# Designing a minibinder against magnesium-dependent phosphatase-1

The target is magnesium-dependent phosphatase-1 from Thalassiosirophycidae, or possibly one domain of it. Its binding site spans helices and loops that mix aromatic and charged side chains, many of the latter acidic.

Target sequence: MQLVVFDLDYTIWQPEMYQIDGPPKLISVDEFQGKQKRKSRAPPRSLPFGATTIHQNKIATDRRGIPITVFDGASHALSEINRMKKEDWPLQAAISSRTDEPGWAFQLMKWLVASDGTPLSKCFDENLIEISYMDKSKHFESLNRKTGIPFEQMVFFDNEYWNIQSVSSLGVKCYHTPDGMTKEAWVQALEDFGMM

Starting binder sequence: MSEPTPEEVHKIVQAFFDGADALQPKHRADLERLLASRDPNLRELAVLLGRMAEVAGDPDARAEAQFQALRVARKYYASQ

Folding the sequences together gives this model.
């Protein structure tokens, strides 16, 4: 396993970009909690899981204040990839996304973090971020040309089965994660490649 | 039949983006539920998702129908 490729929407983060009133923005934790507590005398609500950004006291939301959050399994997998790279494993992370809002996706990657505190944008080499509205087999052909990594040494996580079918035909080992990236899917990929 | 929630709409949309067969009873029922909605965006979305399933063998026609469905889904969510 030499290249780990992730879809963005509903694989790394939620909600889908088509479900939000964008563009995404940073708001303070106080503003987020005040919007919800102005009718309440209860203690401030906890932040949603996966809402952490590079700014300790800010979260990412849409214009209506709906938080954009990283799935726990994605946060875990990216932190493990970062650790493995520091331990000189020959492993890289990449993005394959068909989002129609690439500007929003790039902004979210600068703000949101993996569980080790690394911004998502720093988890990926910029040239291995494939965002365009085309069949994902084309993204993988581009990744193969750029890296020289054979398809059989790539893994792919995506919530949409259509993409899984398309990419698996190239010989990429694919994992369908319909409810977002999971720790279980990450462990299964490690086991399938004998990486424990 | 009750109006679908935004969460139910999300699951229906994603099933059709995943290549749901509109002839299967559960997917047909989902389209009928959207078509019965008081929200004109959901009625239009049902038509476009049905077209995606109908033209699944033509990648260009499917991609166009999917793009149109995505634009209508945006209108629906913007109004919620």
């Amino acid at each position: 396993m030499q290249l780990v490729v992730f879809d963005l929407d509903y694989t790394i983060w939620q909600p889908e970009m088509y479900q939000i009133d964008g563009p995404p923005k940073l708001i303070s934790v106080d503003e987020f909690q005040g919007k919800q507590k102005r009718k309440s005398r209860a203690p401030p609500r906890s932040l949603p899981f996966g809402a952490t950004t590079i700014h300790q006291n800010k979260i990412a939301t849409d214009r209506r204040g709906i938080p954009i959050t990283v799935f726990d399994g994605a946060s875990h997998a990216l932190s493990e990839i970062n650790r493995m790279k520091k331990e000189d494993w020959p492993l890289q992370a990449a993005i394959s996304s068909r989002t129609d809002e690439p500007g929003w996706a790039f902004q979210l990657m600068k703000w949101l973090v993996a569980s080790d505190g690394t911004p998502l944008s720093k988890c990926f080499d910029e040239n291995l971020i494939e965002i365009s509205y085309m069949d994902k087999s084309k993204h993988f052909e581009s990744l193969n040309r750029k890296t020289g990594i054979p398809f059989e040494q790539m893994v792919f996580f995506d919530n949409e089965y259509w993409n899984i079918q398309s990419v698996s035909s190239l010989g990429v080992k694919c994992y369908h994660t319909p409810d977002g990236m999971t720790k279980e899917a990450w462990v299964q990929a490690l086991e399938d490649f004998g990486m424990m | 039949m009750s109006e679908p929630t935004p969460e139910e709409v999300h699951k229906i949309v994603q099933a059709f983006f995943d290549g749901a067969d509109a002839l299967q009873p559960k997917h047909r029922a989902d389209l009928e539920r959207l078509l019965a909605s008081r929200d004109p965006n959901l009625r239009e979305l049902a038509v476009l998702l049905g077209r995606m399933a109908e033209v699944a063998g033509d990648p260009d026609a499917r991609a166009e129908a999917q793009f149109q469905a995505l634009r209508v889904a945006r209108k629906y969510y913007a109004s919620q």

The 80-residue binder meets the site mainly through helices 1 and 4. Each variant is made from the incumbent, the best design so far, and compared with it. All structures and outcomes are computed rather than measured, so they may be mistaken.

## Variant 1: F67V

Binder F67, in helix 4, rests against target Y133. Does the F67V variant bind more tightly than the incumbent?

Result: No, predicted binding is essentially unchanged, and the starting design stays. Valine still reaches Y133, suggesting that this contact needs no ring on the binder.

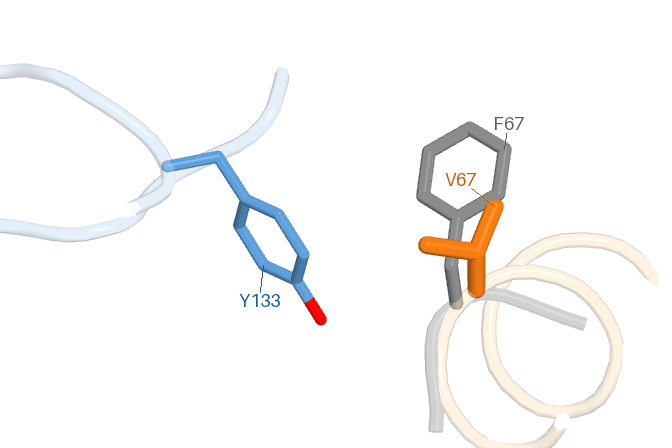
F67V beside target Y133, with the old side chain gray, the new one orange and target residues blue. The close-ups each come from a single predicted structure, whose polar contacts are dashed; a bond that most other predictions lack is treated as absent in the text.

## Variant 2: F67V and L70M

In helix 4, binder F67 touches target Y133, and binder L70 touches target Y18. How does a variant with valine and methionine here fare?

Result: It fares far better in the prediction and becomes the incumbent. Both positions keep their partners. Binder H10 and F17 gain contact with target Y18, and binder P59 with target D135, while some packing against target Y10 and E160 is lost. Since F67V alone is neutral, L70M probably drives the gain, perhaps because flexible methionine lets the helices settle differently.

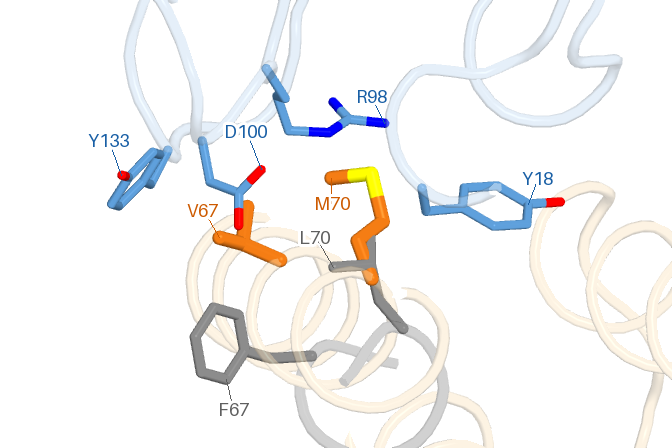
F67V and L70M with target Y18, R98, D100 and Y133.

## Variant 3: Q66Y

Binder Q66, in helix 4, hydrogen-bonds to target R98 and E160. If it becomes tyrosine, which way does binding move?

Result: Sharply downward, the prediction says. The binder has no reliable placement. Glutamine's amide can both donate and accept hydrogen bonds, and bulky tyrosine probably cannot match its geometry.

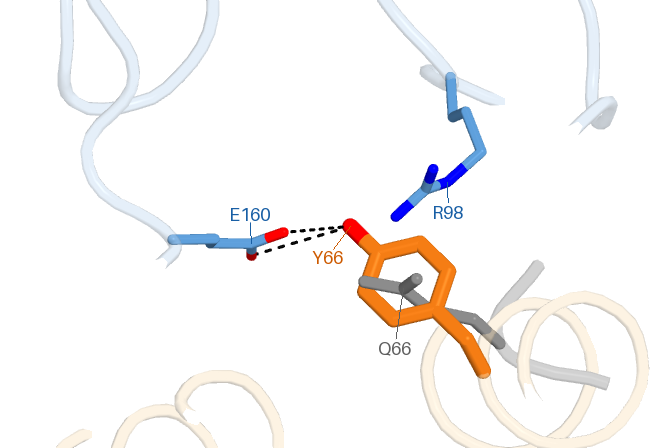
Q66Y with target R98 and E160.

## Variant 4: Y77E

Binder Y77, in helix 4, lies against target Y18 and Q19, and its backbone hydrogen-bonds to target R64. Does glutamate here tighten binding?

Result: No; predicted binding is far weaker, and the binder's position is uncertain. One possible cause is the added negative charge near an acidic stretch that includes target E16 and D21.

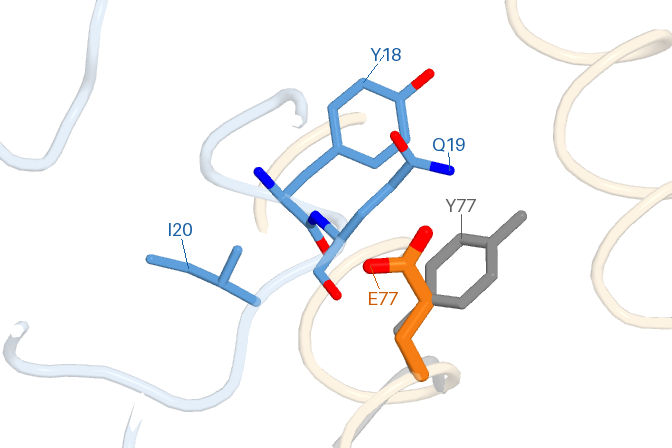
Y77E laid onto the earlier design's pose, with target Y18, Q19 and I20.

## Variant 5: Q66L

Binder Q66 links target R98 and E160. How does leucine, similar in size but nonpolar, fare in its place?

Result: It is predicted to fare far worse. Leucine only grazes R98, binder D60 loses its bonds to target D135 and K138, and binder R71 stops packing against target D100. With tyrosine also losing, the amide itself seems to matter.

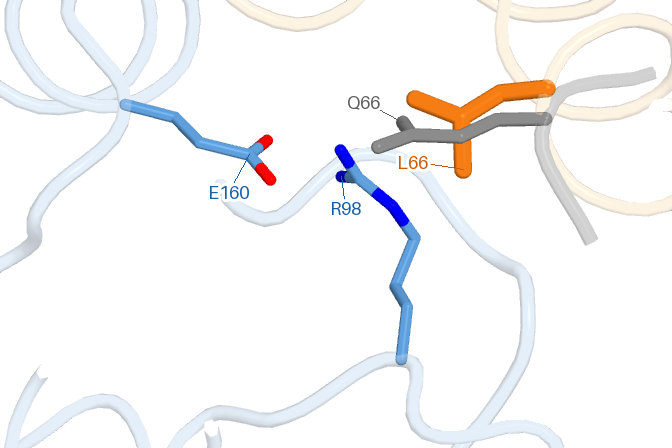
Q66L with target R98 and E160.

## Variant 6: Q14R

Binder Q14, in helix 1, hydrogen-bonds to target Y18. If the incumbent acquires arginine here, where does binding go?

Result: Upward, as modelled, and Q14R is carried forward. Arginine lies against target Y10 and hydrogen-bonds to the backbone of target P178, probably thanks to its longer reach. Hydrogen bonds also appear between binder H10 and target Q19, and between the backbones of binder D18 and target W162.

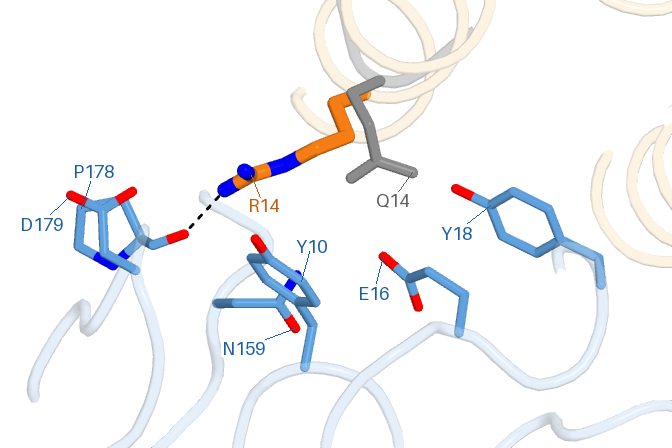
Q14R with target Y10, Y18, P178 and their neighbors.

## Variant 7: M70F

Binder M70 sits against target Y18 and R98. Does the phenylalanine variant bind more tightly?

Result: No; computed binding is much weaker, and no convincing complex emerges. A rigid ring may not fit a space that accepts leucine and favors pliable methionine.

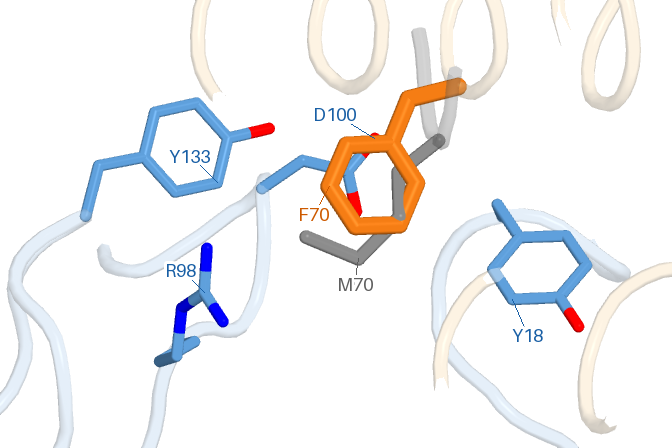
M70F with target Y18, R98, D100 and Y133.

## Variant 8: E64R and R71K

In helix 4, binder E64 only brushes target Y133, while binder R71 hydrogen-bonds to it and touches target D100. How does this pair of replacements fare?

Result: Far worse, by prediction. Binder R64 remains marginal, and binder K71 loses the hydrogen bond and scarcely reaches D100. The shorter lysine, the charge reversal at 64, or both could be responsible.

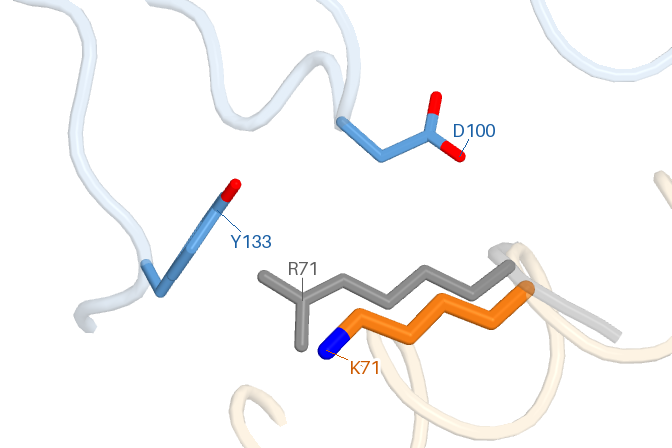
R71K with target D100 and Y133.

## Variant 9: R14S and A73L

Binder R14 contacts target Y10 and P178, and binder A73, in helix 4, touches target Y18. With serine and leucine in their places, which way does binding move?

Result: It is expected to fall steeply. Serine makes no lasting contact. Leucine still meets Y18, but binder V13 no longer does, and the bonds from binder H10 to target Q19 and binder D60 to target K138 disappear. Lost reach at 14 and crowding at 73 are both plausible, and this variant cannot separate them.

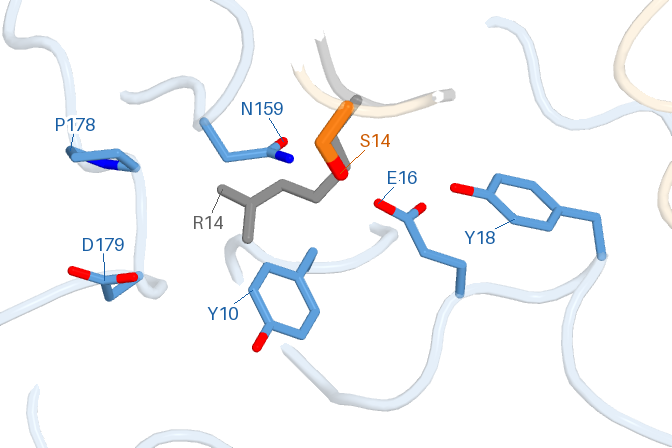
R14S with target Y10, Y18, P178 and their neighbors.

## Variant 10: R74Q

Binder R74, in helix 4, forms salt bridges with target D100 and E101 and rests against target Y18 and W104. Does glutamine give tighter binding?

Result: No; modelled binding is far weaker, with no dependable binding geometry. The likely reason is that a shorter, neutral side chain cannot form the salt bridges.

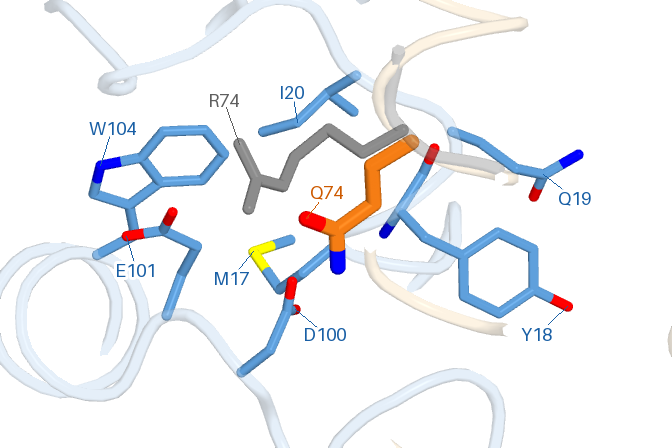
R74Q laid onto the earlier design's pose, with target residues including Y18, D100, E101 and W104.

## Variant 11: A63R

Binder A63, in helix 4, nestles against target M134. How does arginine fare here?

Result: It fares much worse in the prediction. The new charge sits near target R98, suggesting repulsion. Binder H10 and M70 gain contacts with target E16 and Y133, but binder D18, P59 and D60 lose theirs with target W162, D135 and K138, respectively.

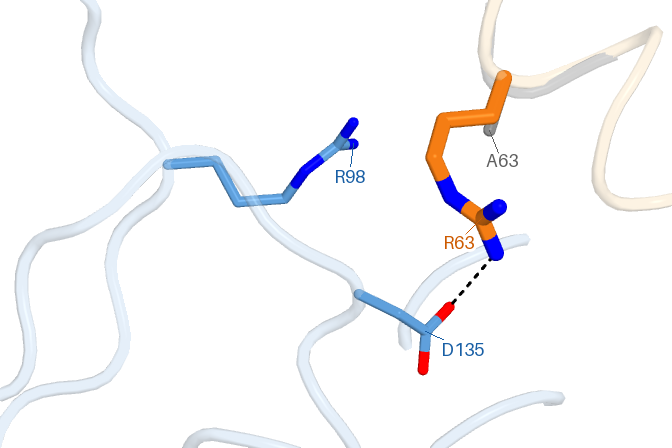
A63R with target R98 and D135, the old binder laid onto the new pose.

## Variant 12: Y77N

The ring of binder Y77 leans on target Y18 and Q19. If asparagine takes its place, which way does binding move?

Result: Upward, according to the prediction, making this the new incumbent. Asparagine hydrogen-bonds to the backbone of Y18 and keeps its own backbone bond to target R64. Binder M70 takes over packing against target D100 from binder R71. The ring appears dispensable, and a neutral amide can donate a hydrogen bond where glutamate cannot.

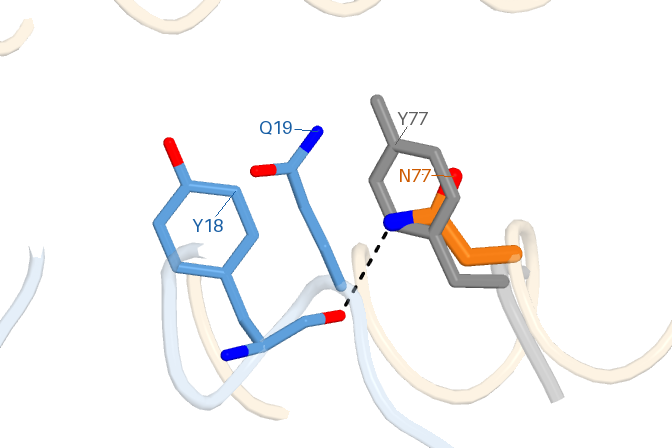
Y77N with target Y18 and Q19.

## Variant 13: F17G and P59Q

Binder F17, in helix 1, touches target Y18 and E160, and binder P59, in helix 4, touches target D135. Does the double replacement bind more tightly?

Result: No; predicted binding is far weaker, and the binder cannot be placed with confidence. Glycine removes a ring and tends to loosen helices, while replacing proline may alter the start of helix 4. Neither effect is isolated.

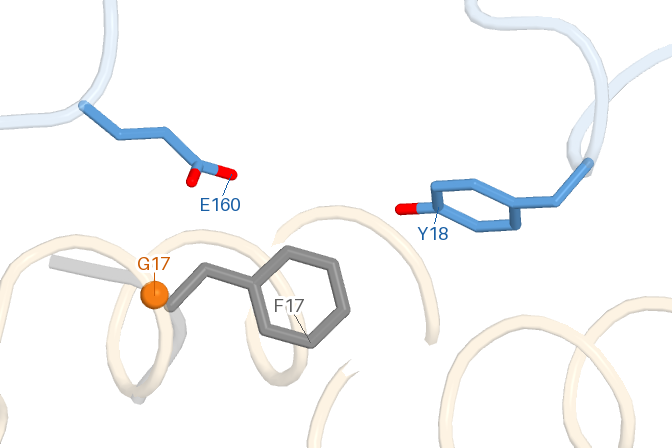
F17G with target Y18 and E160.

## Variant 14: R74Y

Binder R74 pairs with target D100 and E101, touches target Y18 and W104, and hydrogen-bonds to the backbone of target M17. How does tyrosine fare instead?

Result: Far worse, as computed, with no trustworthy pose. Like glutamine, tyrosine lacks the positive charge that this acidic patch seems to require.

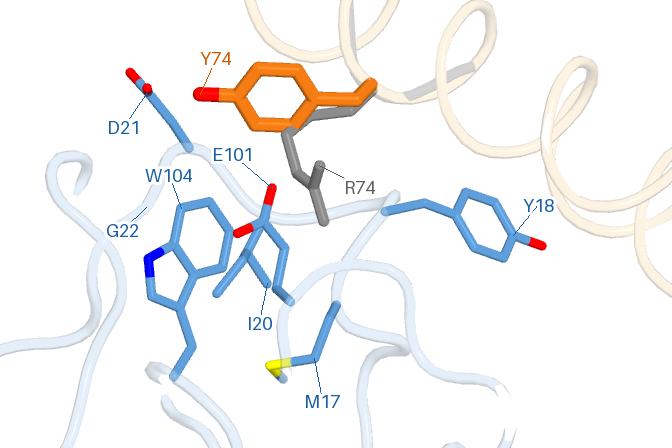
R74Y with target residues including M17, Y18, E101 and W104.

## Variant 15: R71W

Binder R71 now only skims target D100 and Y133. If it becomes tryptophan, where does binding go?

Result: Downward, in the prediction. Tryptophan settles against Y133, but binder H10 loses target Y18, and binder D18 loses its backbone bond to target W162. The bulky ring may shift the binder at the expense of helix 1.

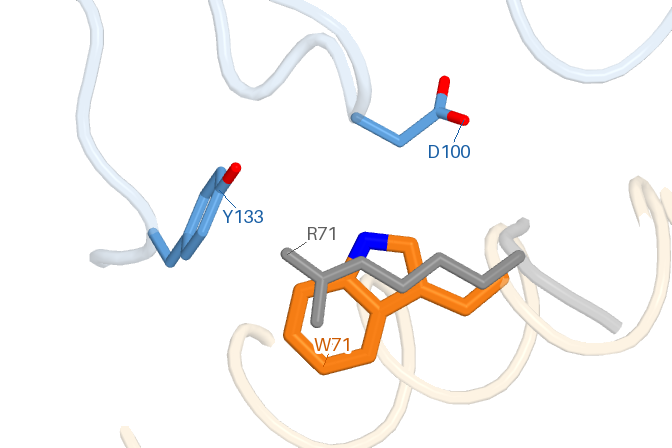
R71W with target D100 and Y133.

## Variant 16: E64R and Q66G

Binder E64 hardly reaches target Y133, while binder Q66 bonds to target R98 and E160. Do arginine and glycine here tighten binding?

Result: No; binding is predicted to be far weaker, and no clear pose emerges. Losing the amide fits the other results at 66, but E64R is never tested alone and may contribute.

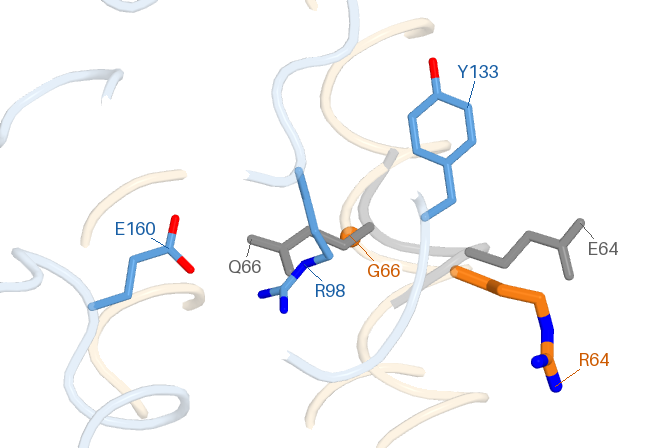
Q66G and E64R with target R98, Y133 and E160.

## The final design

The best design is variant 12, which carries Q14R, F67V, L70M and Y77N. It is predicted to bind far better than the starting design, and its interface is modelled with confidence.

Final binder sequence: MSEPTPEEVHKIVRAFFDGADALQPKHRADLERLLASRDPNLRELAVLLGRMAEVAGDPDARAEAQVQAMRVARKYNASQ

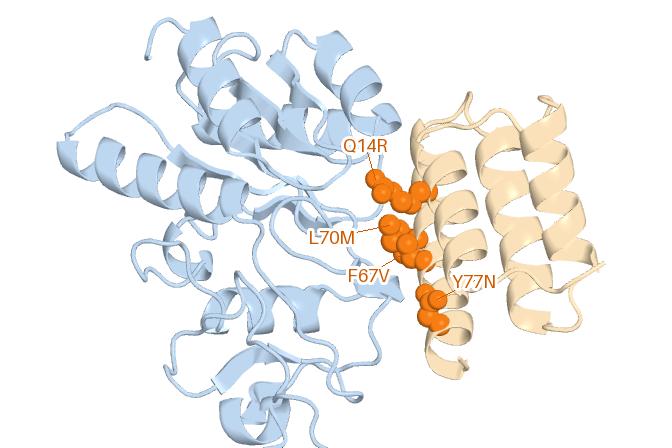
The final complex, with the target pale blue, the binder pale orange and the side chains that differ from the start as orange spheres.

## What this target wants from a binder

The predictions favor surrounding target Y18 with binder H10, V13, F17, M70, A73 and R74. At position 70, flexible methionine does best of the side chains tried, while valine suffices at 67.

Around this core, they favor well-placed polar groups on the binder: arginine at 74 for target D100 and E101, glutamine at 66 for target R98 and E160, a long arginine at 14 for the backbone of target P178, and neutral asparagine at 77 for the backbone of target Y18.

They argue against aromatic rings at binder positions 66, 70, 71 and 74, leucine at 66, losing the charge at 74, glutamate at 77, and arginine at 63. Even at this largely acidic site, a positive charge appears costly when it lands beside target R98.